# A minibinder against a PIN domain protein, replacement by replacement

The starting design was an 80-residue helical minibinder with no settled position on its target: the prediction could not place it with confidence. The target was a PIN domain-containing protein from Methanosarcinaceae, and the sequence used may cover only one domain of it.

Target sequence: MHKSVHRAVVYPLKRSVRLRPGKTLPVKPSPAPIHSTETYDFPPEQSYFFDTNIWLYIYGPIGWPDQKSAIYSRTLREIRNSNGTIYINCMIISEFINAFSRIEFKQQTDYSRFKDFRNSLSFRPIAKDITSNVKKILRNTLACDPDLNVIDLPEIMSFFEQGKYDFNDLLFAEICRAKGLVFVTHDKDFSDMGVEILTANEKLLHR

Starting binder: MPKFTFLDFAPEDFFEPMDEAGNDRAALQAMLDEYQALLEAEQNRRVGDDERRFQRRNIWALQRMVAWVQRALDEAEEAQ

Structure prediction before any mutation:
Amino acid sequence: MHKSVHRAVVYPLKRSVRLRPGKTLPVKPSPAPIHSTETYDFPPEQSYFFDTNIWLYIYGPIGWPDQKSAIYSRTLREIRNSNGTIYINCMIISEFINAFSRIEFKQQTDYSRFKDFRNSLSFRPIAKDITSNVKKILRNTLACDPDLNVIDLPEIMSFFEQGKYDFNDLLFAEICRAKGLVFVTHDKDFSDMGVEILTANEKLLHR
Amino acid sequence: MPKFTFLDFAPEDFFEPMDEAGNDRAALQAMLDEYQALLEAEQNRRVGDDERRFQRRNIWALQRMVAWVQRALDEAEEAQ
């Protein structure tokens, strides 16, 4: 009988987990800690990974300034002041660019199709805005793309097959577990993924 | 008056001074006066069609900064 990788026995185990006679499964693993941005102590030299929406709150076209922008901009500053490292990969950059572009598309009426807007002269100043903000993100981060030889894609796909999880979310969670990163997010959907979280989302803090 | 450009202005350039000001009404008033002057200057700046989106973005950002500083000033005055 094969151990299902869909169980939250988070490890497990390189290939499979099998109980020996006379042993029980471990008691449910303790949930990974969920920290509040308000009370977190920002340990020196801790490493982090920011969800795309966090970058959008800080540098996005409609999140600035507001309460979430203030909170997560302060979070960024606290991490820098503690000599922390924020990792980023090309998937986060791609998601940021696409989300920024889609928000701008929704705020205009000259084009009914995104592709036509994206290819228009009207997009050129938006492309400059996006580029400027990506440069700010990159100045605050260390680029680290996932290594397919290290990431357990078959296991990720077994979770994706359940239909409950977005692929990128599963990948980001795996990166954080593999590298010991604190995941900074405002998305409550990460509460059951076994990653250490730093958030200002009350719904996530109370789960 | 120096030109405000959204592209050259990071959120930390706004939020760090705001945190340093705290409840200091004179500091908050000085910030409010500065951003109101920048807003008025940008609103009056003549631009060509190719700059108009940038000007709208600059105005939008300045309006939000003015509103934020005004709220902080009101809260500081209530705390006094």
């Amino acid at each position: 009988m094969h151990k299902s990788v869909h169980r939250a026995v988070v490890y497990p185990l390189k290939r499979s987990v099998r109980l020996r006679p006379g042993k029980t499964l471990p008691v449910k693993p303790s949930p990974a800690p969920i920290h509040s941005t308000e009370t977190y102590d920002f340990p020196p030299e801790q490493s982090y990974f920011f969800d795309t929406n966090i970058w959008l709150y800080i540098y996005g076209p409609i999140g600035w300034p507001d309460q979430k922008s203030a909170i997560y901009s302060r979070t960024l500053r606290e991490i820098r002041n503690s000599n922390g490292t924020i990792y980023i990969n090309c998937m986060i950059i791609s998601e940021f660019i696409n989300a920024f572009s889609r928000i701008e598309f929704k705020q205009q009426t000259d084009y009914s199709r995104f592709k036509d807007f994206r290819n228009s002269l009207s997009f050129r100043p938006i492309a400059k805005d996006i580029t400027s903000n990506v440069k700010k993100i990159l100045r605050n981060t260390l680029a680290c793309d996932p290594d397919l030889n290290v990431i357990d894609l078959p296991e990720i796909m077994s979770f994706f097959e359940q239909g409950k999880y977005d692929f990128n979310d599963l990948l980001f969670a795996e990166i954080c577990r593999a590298k010991g990163l604190v995941f900074v997010t405002h998305d409550k959907d990460f509460s059951d993924m076994g990653v250490e979280i730093l958030t200002a989302n009350e719904k996530l803090l109370h789960r | 008056m120096p030109k405000f450009t959204f592209l050259d202005f990071a959120p930390e350039d706004f939020f760090e001074p705001m945190d340093e000001a705290g409840n200091d009404r004179a500091a908050l008033q000085a910030m409010l006066d500065e951003y109101q002057a920048l807003l008025e200057a940008e609103q009056n700046r003549r631009v060509g069609d190719d700059e108009r989106r940038f000007q709208r973005r600059n105005i939008w950002a300045l309006q939000r900064m003015v509103a934020w500083v005004q709220r902080a000033l009101d809260e500081a005055e209530e705390a006094q």

All structures and outcomes here were computed rather than measured, and real binding may differ. Each round altered the best binder so far, called the reference, and every replacement was in the binder.

## Round 1: D19M

D19M exchanged an acid in helix 1 for a hydrophobic side chain. Without a reliable pose, D19 had no assignable partner. With D19M, the binder was expected to bind less tightly, so the start remained the reference. The variant could not be placed either, leaving no contacts to explain the loss.

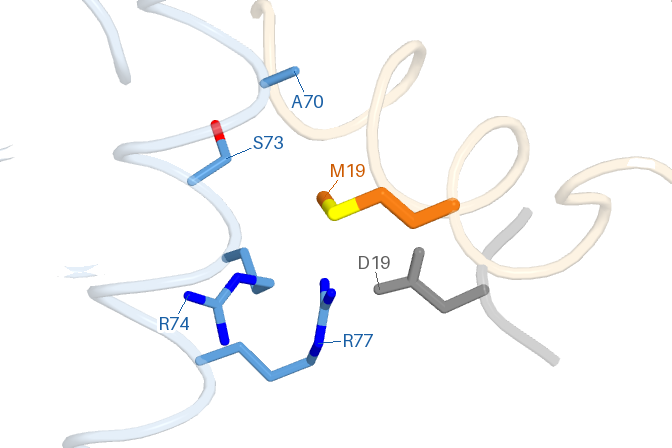
D19M is shown with target A70, S73, R74 and R77, with the old side chain in gray, the new one in orange and target residues in blue. These views use one predicted model apiece and draw its polar contacts as dashes; the text goes by what most predictions agree on, which may be fewer bonds.

## Round 2: E16N

E16N shortened and neutralized another helix 1 acid whose partners were unknown. It tended to worsen predicted binding and was dropped. The pose stayed uncertain, so the structure offered no reason.

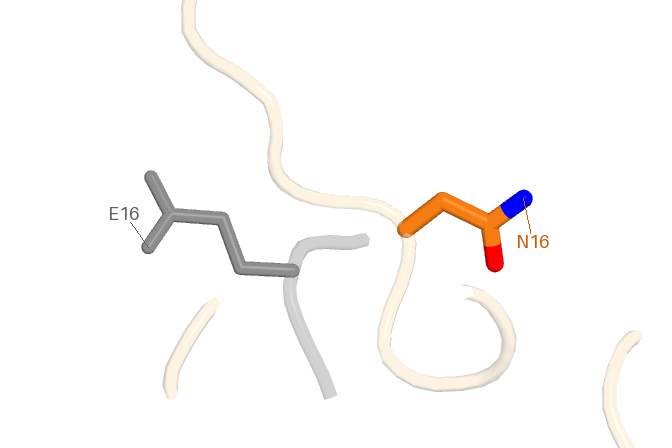
E16N is shown with the old binder laid onto the new pose and no target residue near enough to draw.

## Round 3: R53Y

R53Y put an aromatic ring in helix 3, in place of an arginine with no defined contacts. The variant was predicted to be strongly affinity-enhancing and became the reference. The binder now had a credible pose, with Y53 lying against target E104, P125, I126 and D129 and hydrogen-bonding to D129. Tyrosine probably suited this mixed surface because its ring could cover the proline and isoleucine while its hydroxyl met the acid.

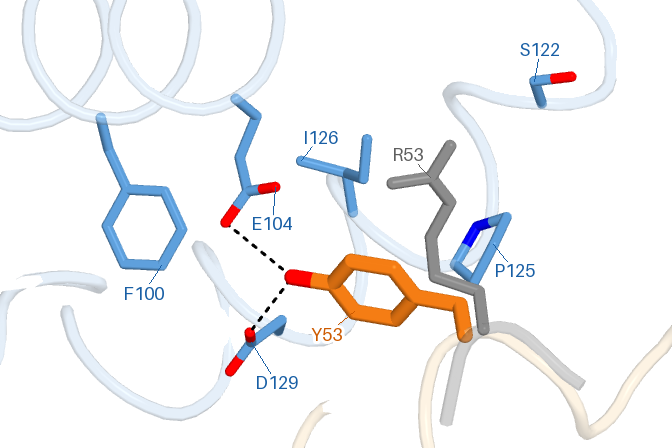
R53Y is shown with target F100, E104, S122, P125, I126 and D129.

## Round 4: L7E

L7E introduced a charge into the binder's N-terminal loop, where L7 rested on target K128 and D129 and its backbone hydrogen-bonded to S132 and K136. Taken on its own, L7E appeared about binding-neutral in the model and was not kept. E7 only grazed target S132 and K136, and binder W60 left target W64, but the backbone of binder F6 gained a bond to K136. That bond may have offset the losses.

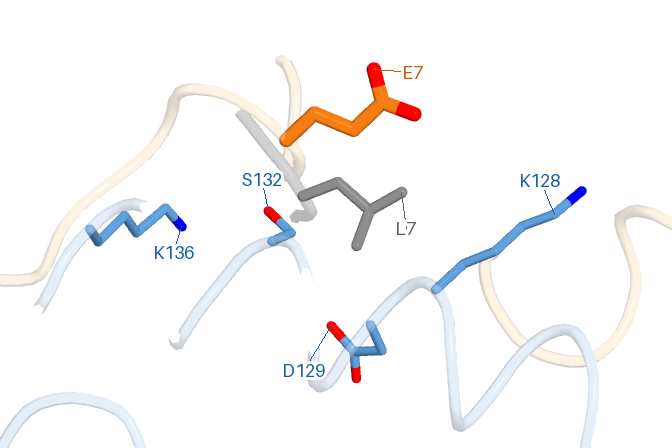
L7E is shown with target K128, D129, S132 and K136.

## Round 5: E16D

E16D kept the charge but removed a methylene from a side chain that now lay against target R77 and formed a salt bridge with R80. The variant was predicted to fall far short of the reference and was discarded. It no longer had a dependable pose. Since asparagine had also fared worse, glutamate's reach toward the arginines probably mattered, and charge alone was not enough.

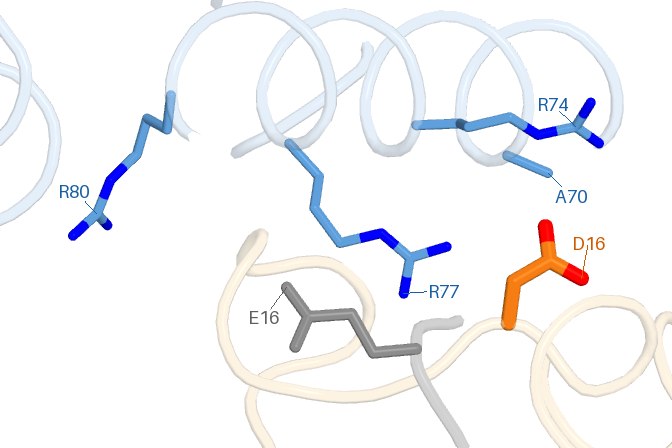
E16D is shown with target A70, R74, R77 and R80.

## Round 6: W68L

W68L put a smaller hydrophobe in helix 3, where the indole had covered target P65, D66, Q67 and A70. With W68L, the binder was expected to bind much less tightly, and tryptophan stayed. The placement again became uncertain, suggesting that leucine could not span a patch that helped anchor the binder.

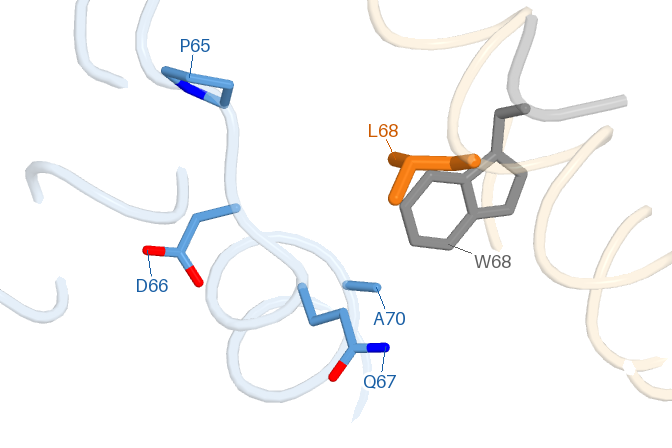
W68L is shown with target P65, D66, Q67 and A70.

## Round 7: F6I

F6I substituted a branched aliphatic side chain for a loop phenylalanine that only brushed target W64, D129 and K136. It tended to improve predicted binding and was carried forward. I6 settled against target W64, and its backbone bonded to K136, while binder F54 gained contact with target D129. In exchange, binder L7 lost its D129 contact and K136 bond, and binder R64 lost a bond to the backbone of target W64. Isoleucine may have let the loop seat more comfortably.

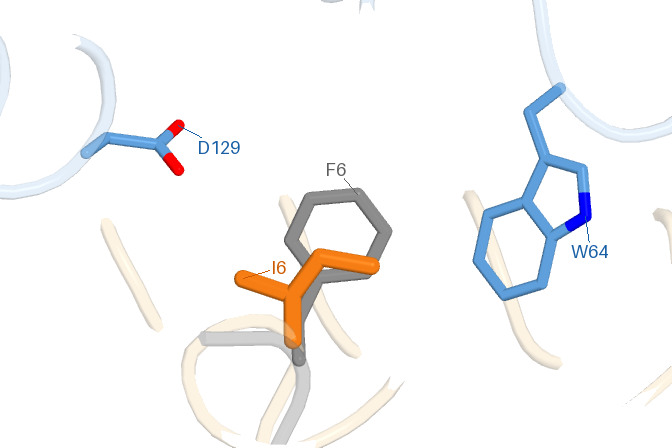
F6I is shown with target W64 and D129.

## Round 8: R64G

R64G removed a helix 3 side chain that leaned on target P65 and hydrogen-bonded to its backbone. The variant was modelled as affinity-enhancing and became the reference. G64 scarcely reached P65, binder I6 and W60 came away from target W64, and binder A10 eased off target K136. These losses did not explain the gain. Glycine usually costs helix stability, but here it may have relieved crowding against the target loop.

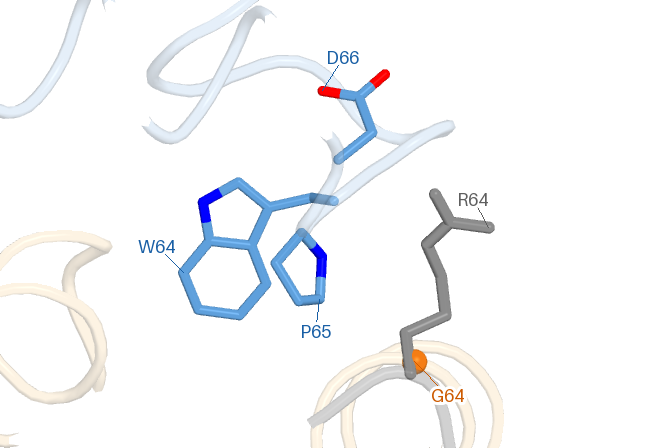
Binder replacement R64G is shown with target W64, P65 and D66.

## Round 9: A10L

A10L enlarged a loop alanine that made only glancing contact with target W64, K136 and R139. By itself, it appeared to leave computed binding about the same, and the reference stood. L10 lay against target K136, while binder A61 lost contact with target W64, perhaps an even trade.

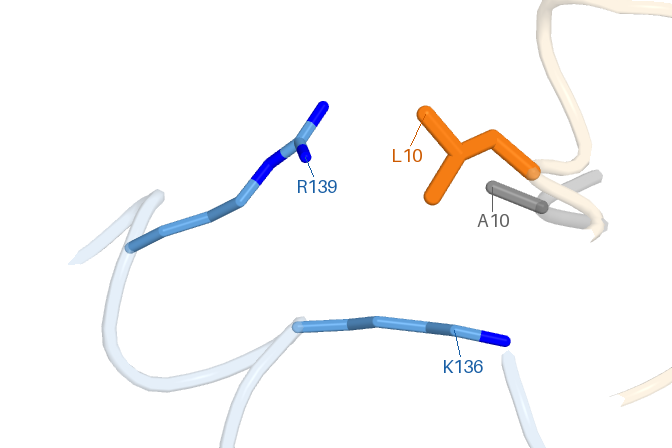
A10L is shown with target K136 and R139.

## Round 10: G64M

G64M put a long, uncharged side chain where the binder's glycine had just skimmed target P65. It underperformed the reference in the prediction, so glycine stayed. M64 found no stable partner, and binder F14, M65 and W68 all lost contact with target P65. With both arginine and methionine ranking below glycine, bulk here probably hindered the neighbors' approach to the target.

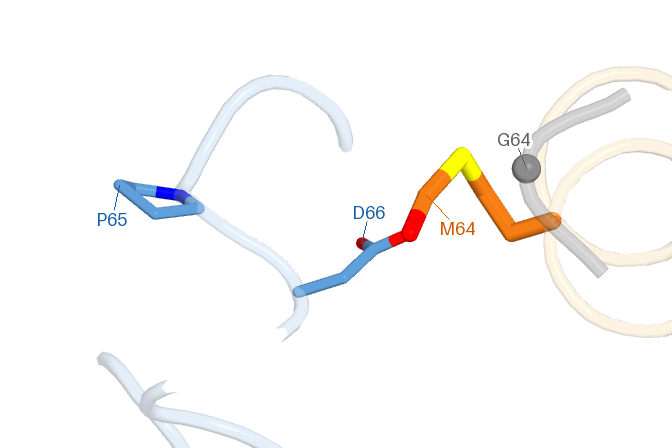
Binder replacement G64M is shown with target P65 and D66.

## Round 11: L7I

L7I moved the branch point of a loop residue that, in this reference, held target S132 through a backbone hydrogen bond. With L7I, the binder was expected to bind about as tightly, and leucine was retained. I7 touched target K128 and S132, and its backbone bonded to K136. Together with L7E, this suggested that the exact side-chain packing here counted for little.

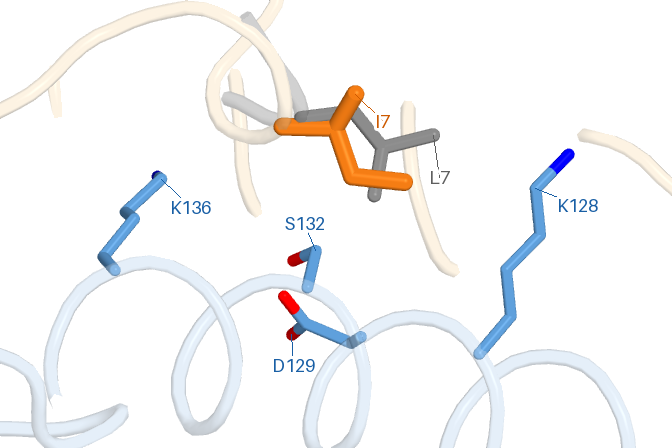
L7I is shown with target K128, D129, S132 and K136.

## Round 12: Y53K

Y53K placed a positive charge where tyrosine hydrogen-bonded to target E104 and D129 and lay across those acids, P125 and I126. It sharply worsened predicted binding and was rejected. K53 formed a salt bridge with E104 and touched I126, but not P125 or D129. Binder R57 took over from R56 in pairing with target E104, binder L7 regained target D129, and binder A61 lost target W64. Both lysine and arginine ranked far below tyrosine, so complementary charge apparently could not stand in for the ring and its hydroxyl.

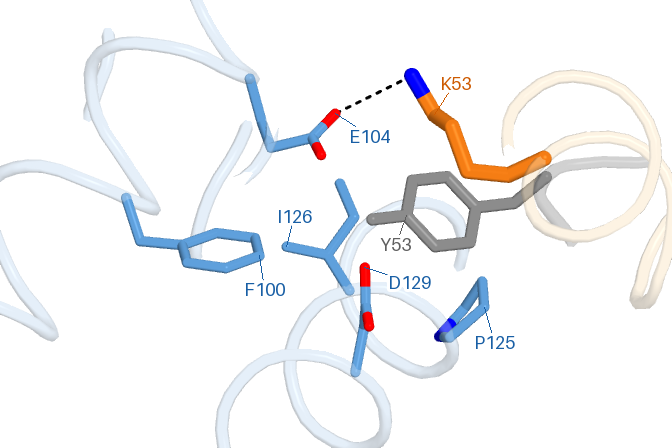
Y53K is shown with target F100, E104, P125, I126 and D129.

## Round 13: A10Q+W60E

A10Q lengthened the loop alanine that lightly touched target W64, K136 and R139, while W60E put an acid in place of a helix 3 tryptophan resting on target I62 and Q107. The pair was predicted to be affinity-enhancing, and both entered the reference. Q10 lay along target K136, whereas E60 only grazed target P61, W64 and Q107. Binder E12 gained contact with target S73 and R77, including a salt bridge to the arginine. Better seating of helix 1 may have helped, but neither replacement could be credited separately.

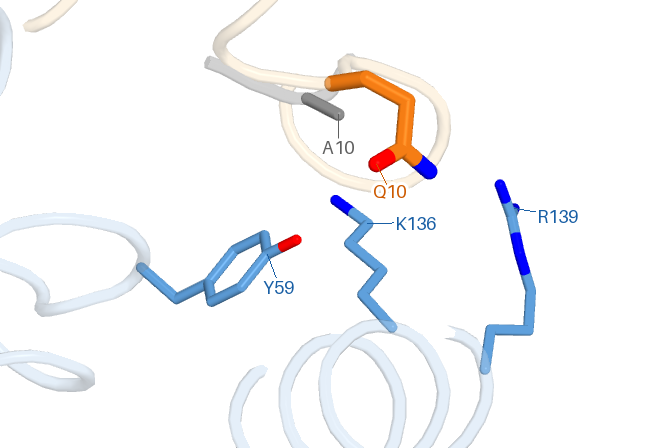
A10Q is shown with target Y59, K136 and R139.

## Round 14: Q10D+P11M

Q10D+P11M altered the junction between the loop and helix 1. Q10 had touched target K136, and P11 had nestled against target I58, Y59 and W64. Taken together, the replacements appeared to disfavor binding in the model, and neither was kept. D10 touched and hydrogen-bonded to Y59, while M11 retained only W64. Binder F14, F15 and M65 all lost their hold on that tryptophan. Disruption of this hydrophobic cluster was a plausible cause, though either replacement could have been responsible.

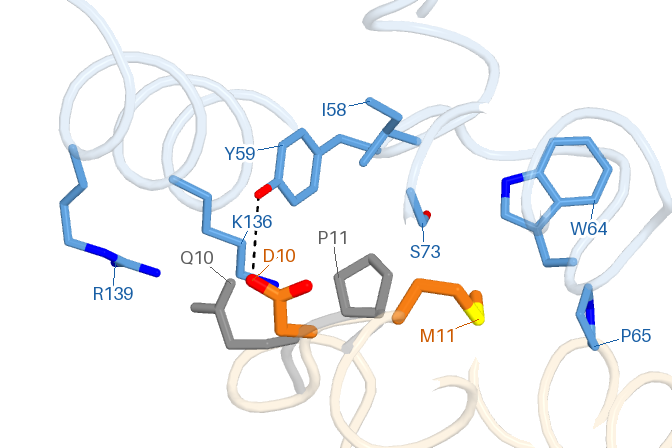
Q10D+P11M is shown with target I58, Y59, W64, P65, S73, K136 and R139.

## Round 15: F15Q

F15Q put a polar amide in helix 1, where the phenyl ring had contacted target W64, P65, S69, A70 and S73. The variant was predicted to underperform the reference by a wide margin and was set aside. Q15 touched target R74 instead, while binder P11 lost target I58 and Y59 and binder E12 stopped resting on target R77. The ring probably both filled its own site and held the helix in register.

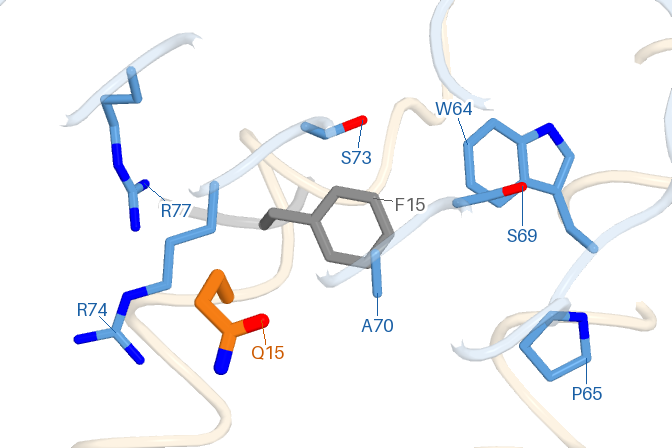
F15Q is shown with target W64, P65, S69, A70, S73, R74 and R77.

## Round 16: D8Y

D8Y exchanged a small loop acid, in only faint contact with target K136, for a large aromatic residue. With D8Y, the binder was expected to bind far less tightly, so aspartate stayed. Y8 made no lasting target contact, and the backbone bonds from binder I6 to target K136 and from binder L7 to target S132 and K136 disappeared. Aspartate may have maintained the loop shape those bonds required.

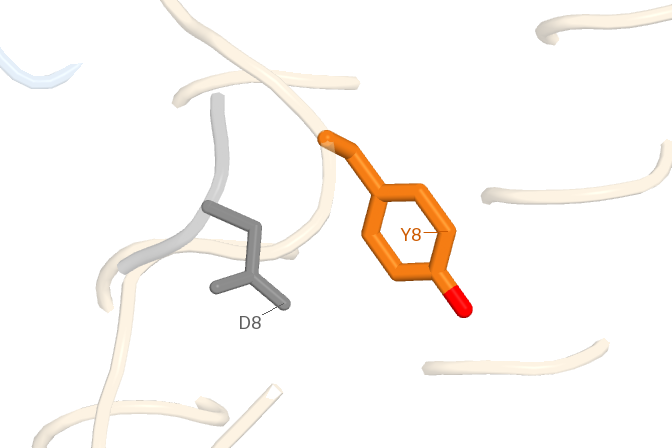
D8Y is shown with the old binder laid onto the new pose and no target residue near enough to draw.

## Round 17: L7H

L7H introduced an imidazole at a loop position whose backbone now bonded to target S132 and K136. It tended to worsen predicted binding and was not adopted. H7 preserved those bonds, although binder E12 lost contact with target S73. The local contacts did not explain why histidine fared worse when glutamate and isoleucine had been tolerated in earlier references.

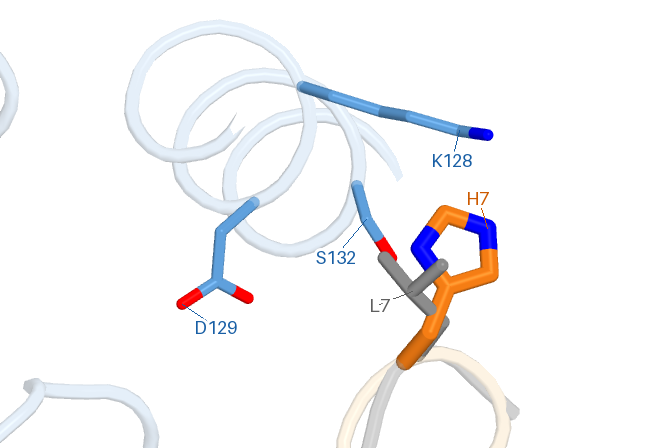
L7H is shown with target K128, D129 and S132.

## The final design: F6I+A10Q+R53Y+W60E+R64G

The best design overall was the reference established in round 13. It ranked far above the start and had a confidently predicted interface.

Final binder: MPKFTILDFQPEDFFEPMDEAGNDRAALQAMLDEYQALLEAEQNRRVGDDERYFQRRNIEALQGMVAWVQRALDEAEEAQ

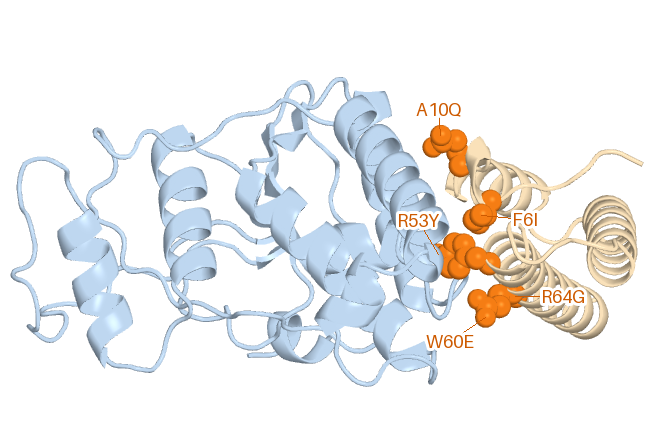
The whole final complex is shown with the target in pale blue, the binder in pale orange and the side chains that differ from the start as orange spheres.

## What this target wants from a binder

The predictions favored a hydrophobic cluster around target W64 and P65, supplied by binder F9, P11, F14, F15, A61, M65 and W68. Large aromatic side chains at binder positions 15 and 68 were strongly preferred to the alternatives tried, while position 64 did best as glycine, probably by leaving room.

At the target patch formed by E104, P125, I126 and D129, they favored tyrosine at binder position 53. Beside it, binder F54 added packing, and R56 and R57 paired with the target acids. On helix 1, they favored acids facing target R77: binder E12 and D19 formed salt bridges with it, which may account for the cost of D19M, and position 16 appeared to need glutamate's length.

The binder's N-terminal loop held target S132 and K136 largely through its backbone. Here the predictions favored isoleucine at 6 and aspartate at 8, and accepted leucine, isoleucine or glutamate at 7. Glutamine at 10 and glutamate at 60 were supported only as a pair.

The predictions argued against a basic residue at binder position 53, long side chains at 64, shortening E16, methionine at 19, losing the rings at 15 or 68, tyrosine at 8, histidine at 7 and the combination Q10D+P11M.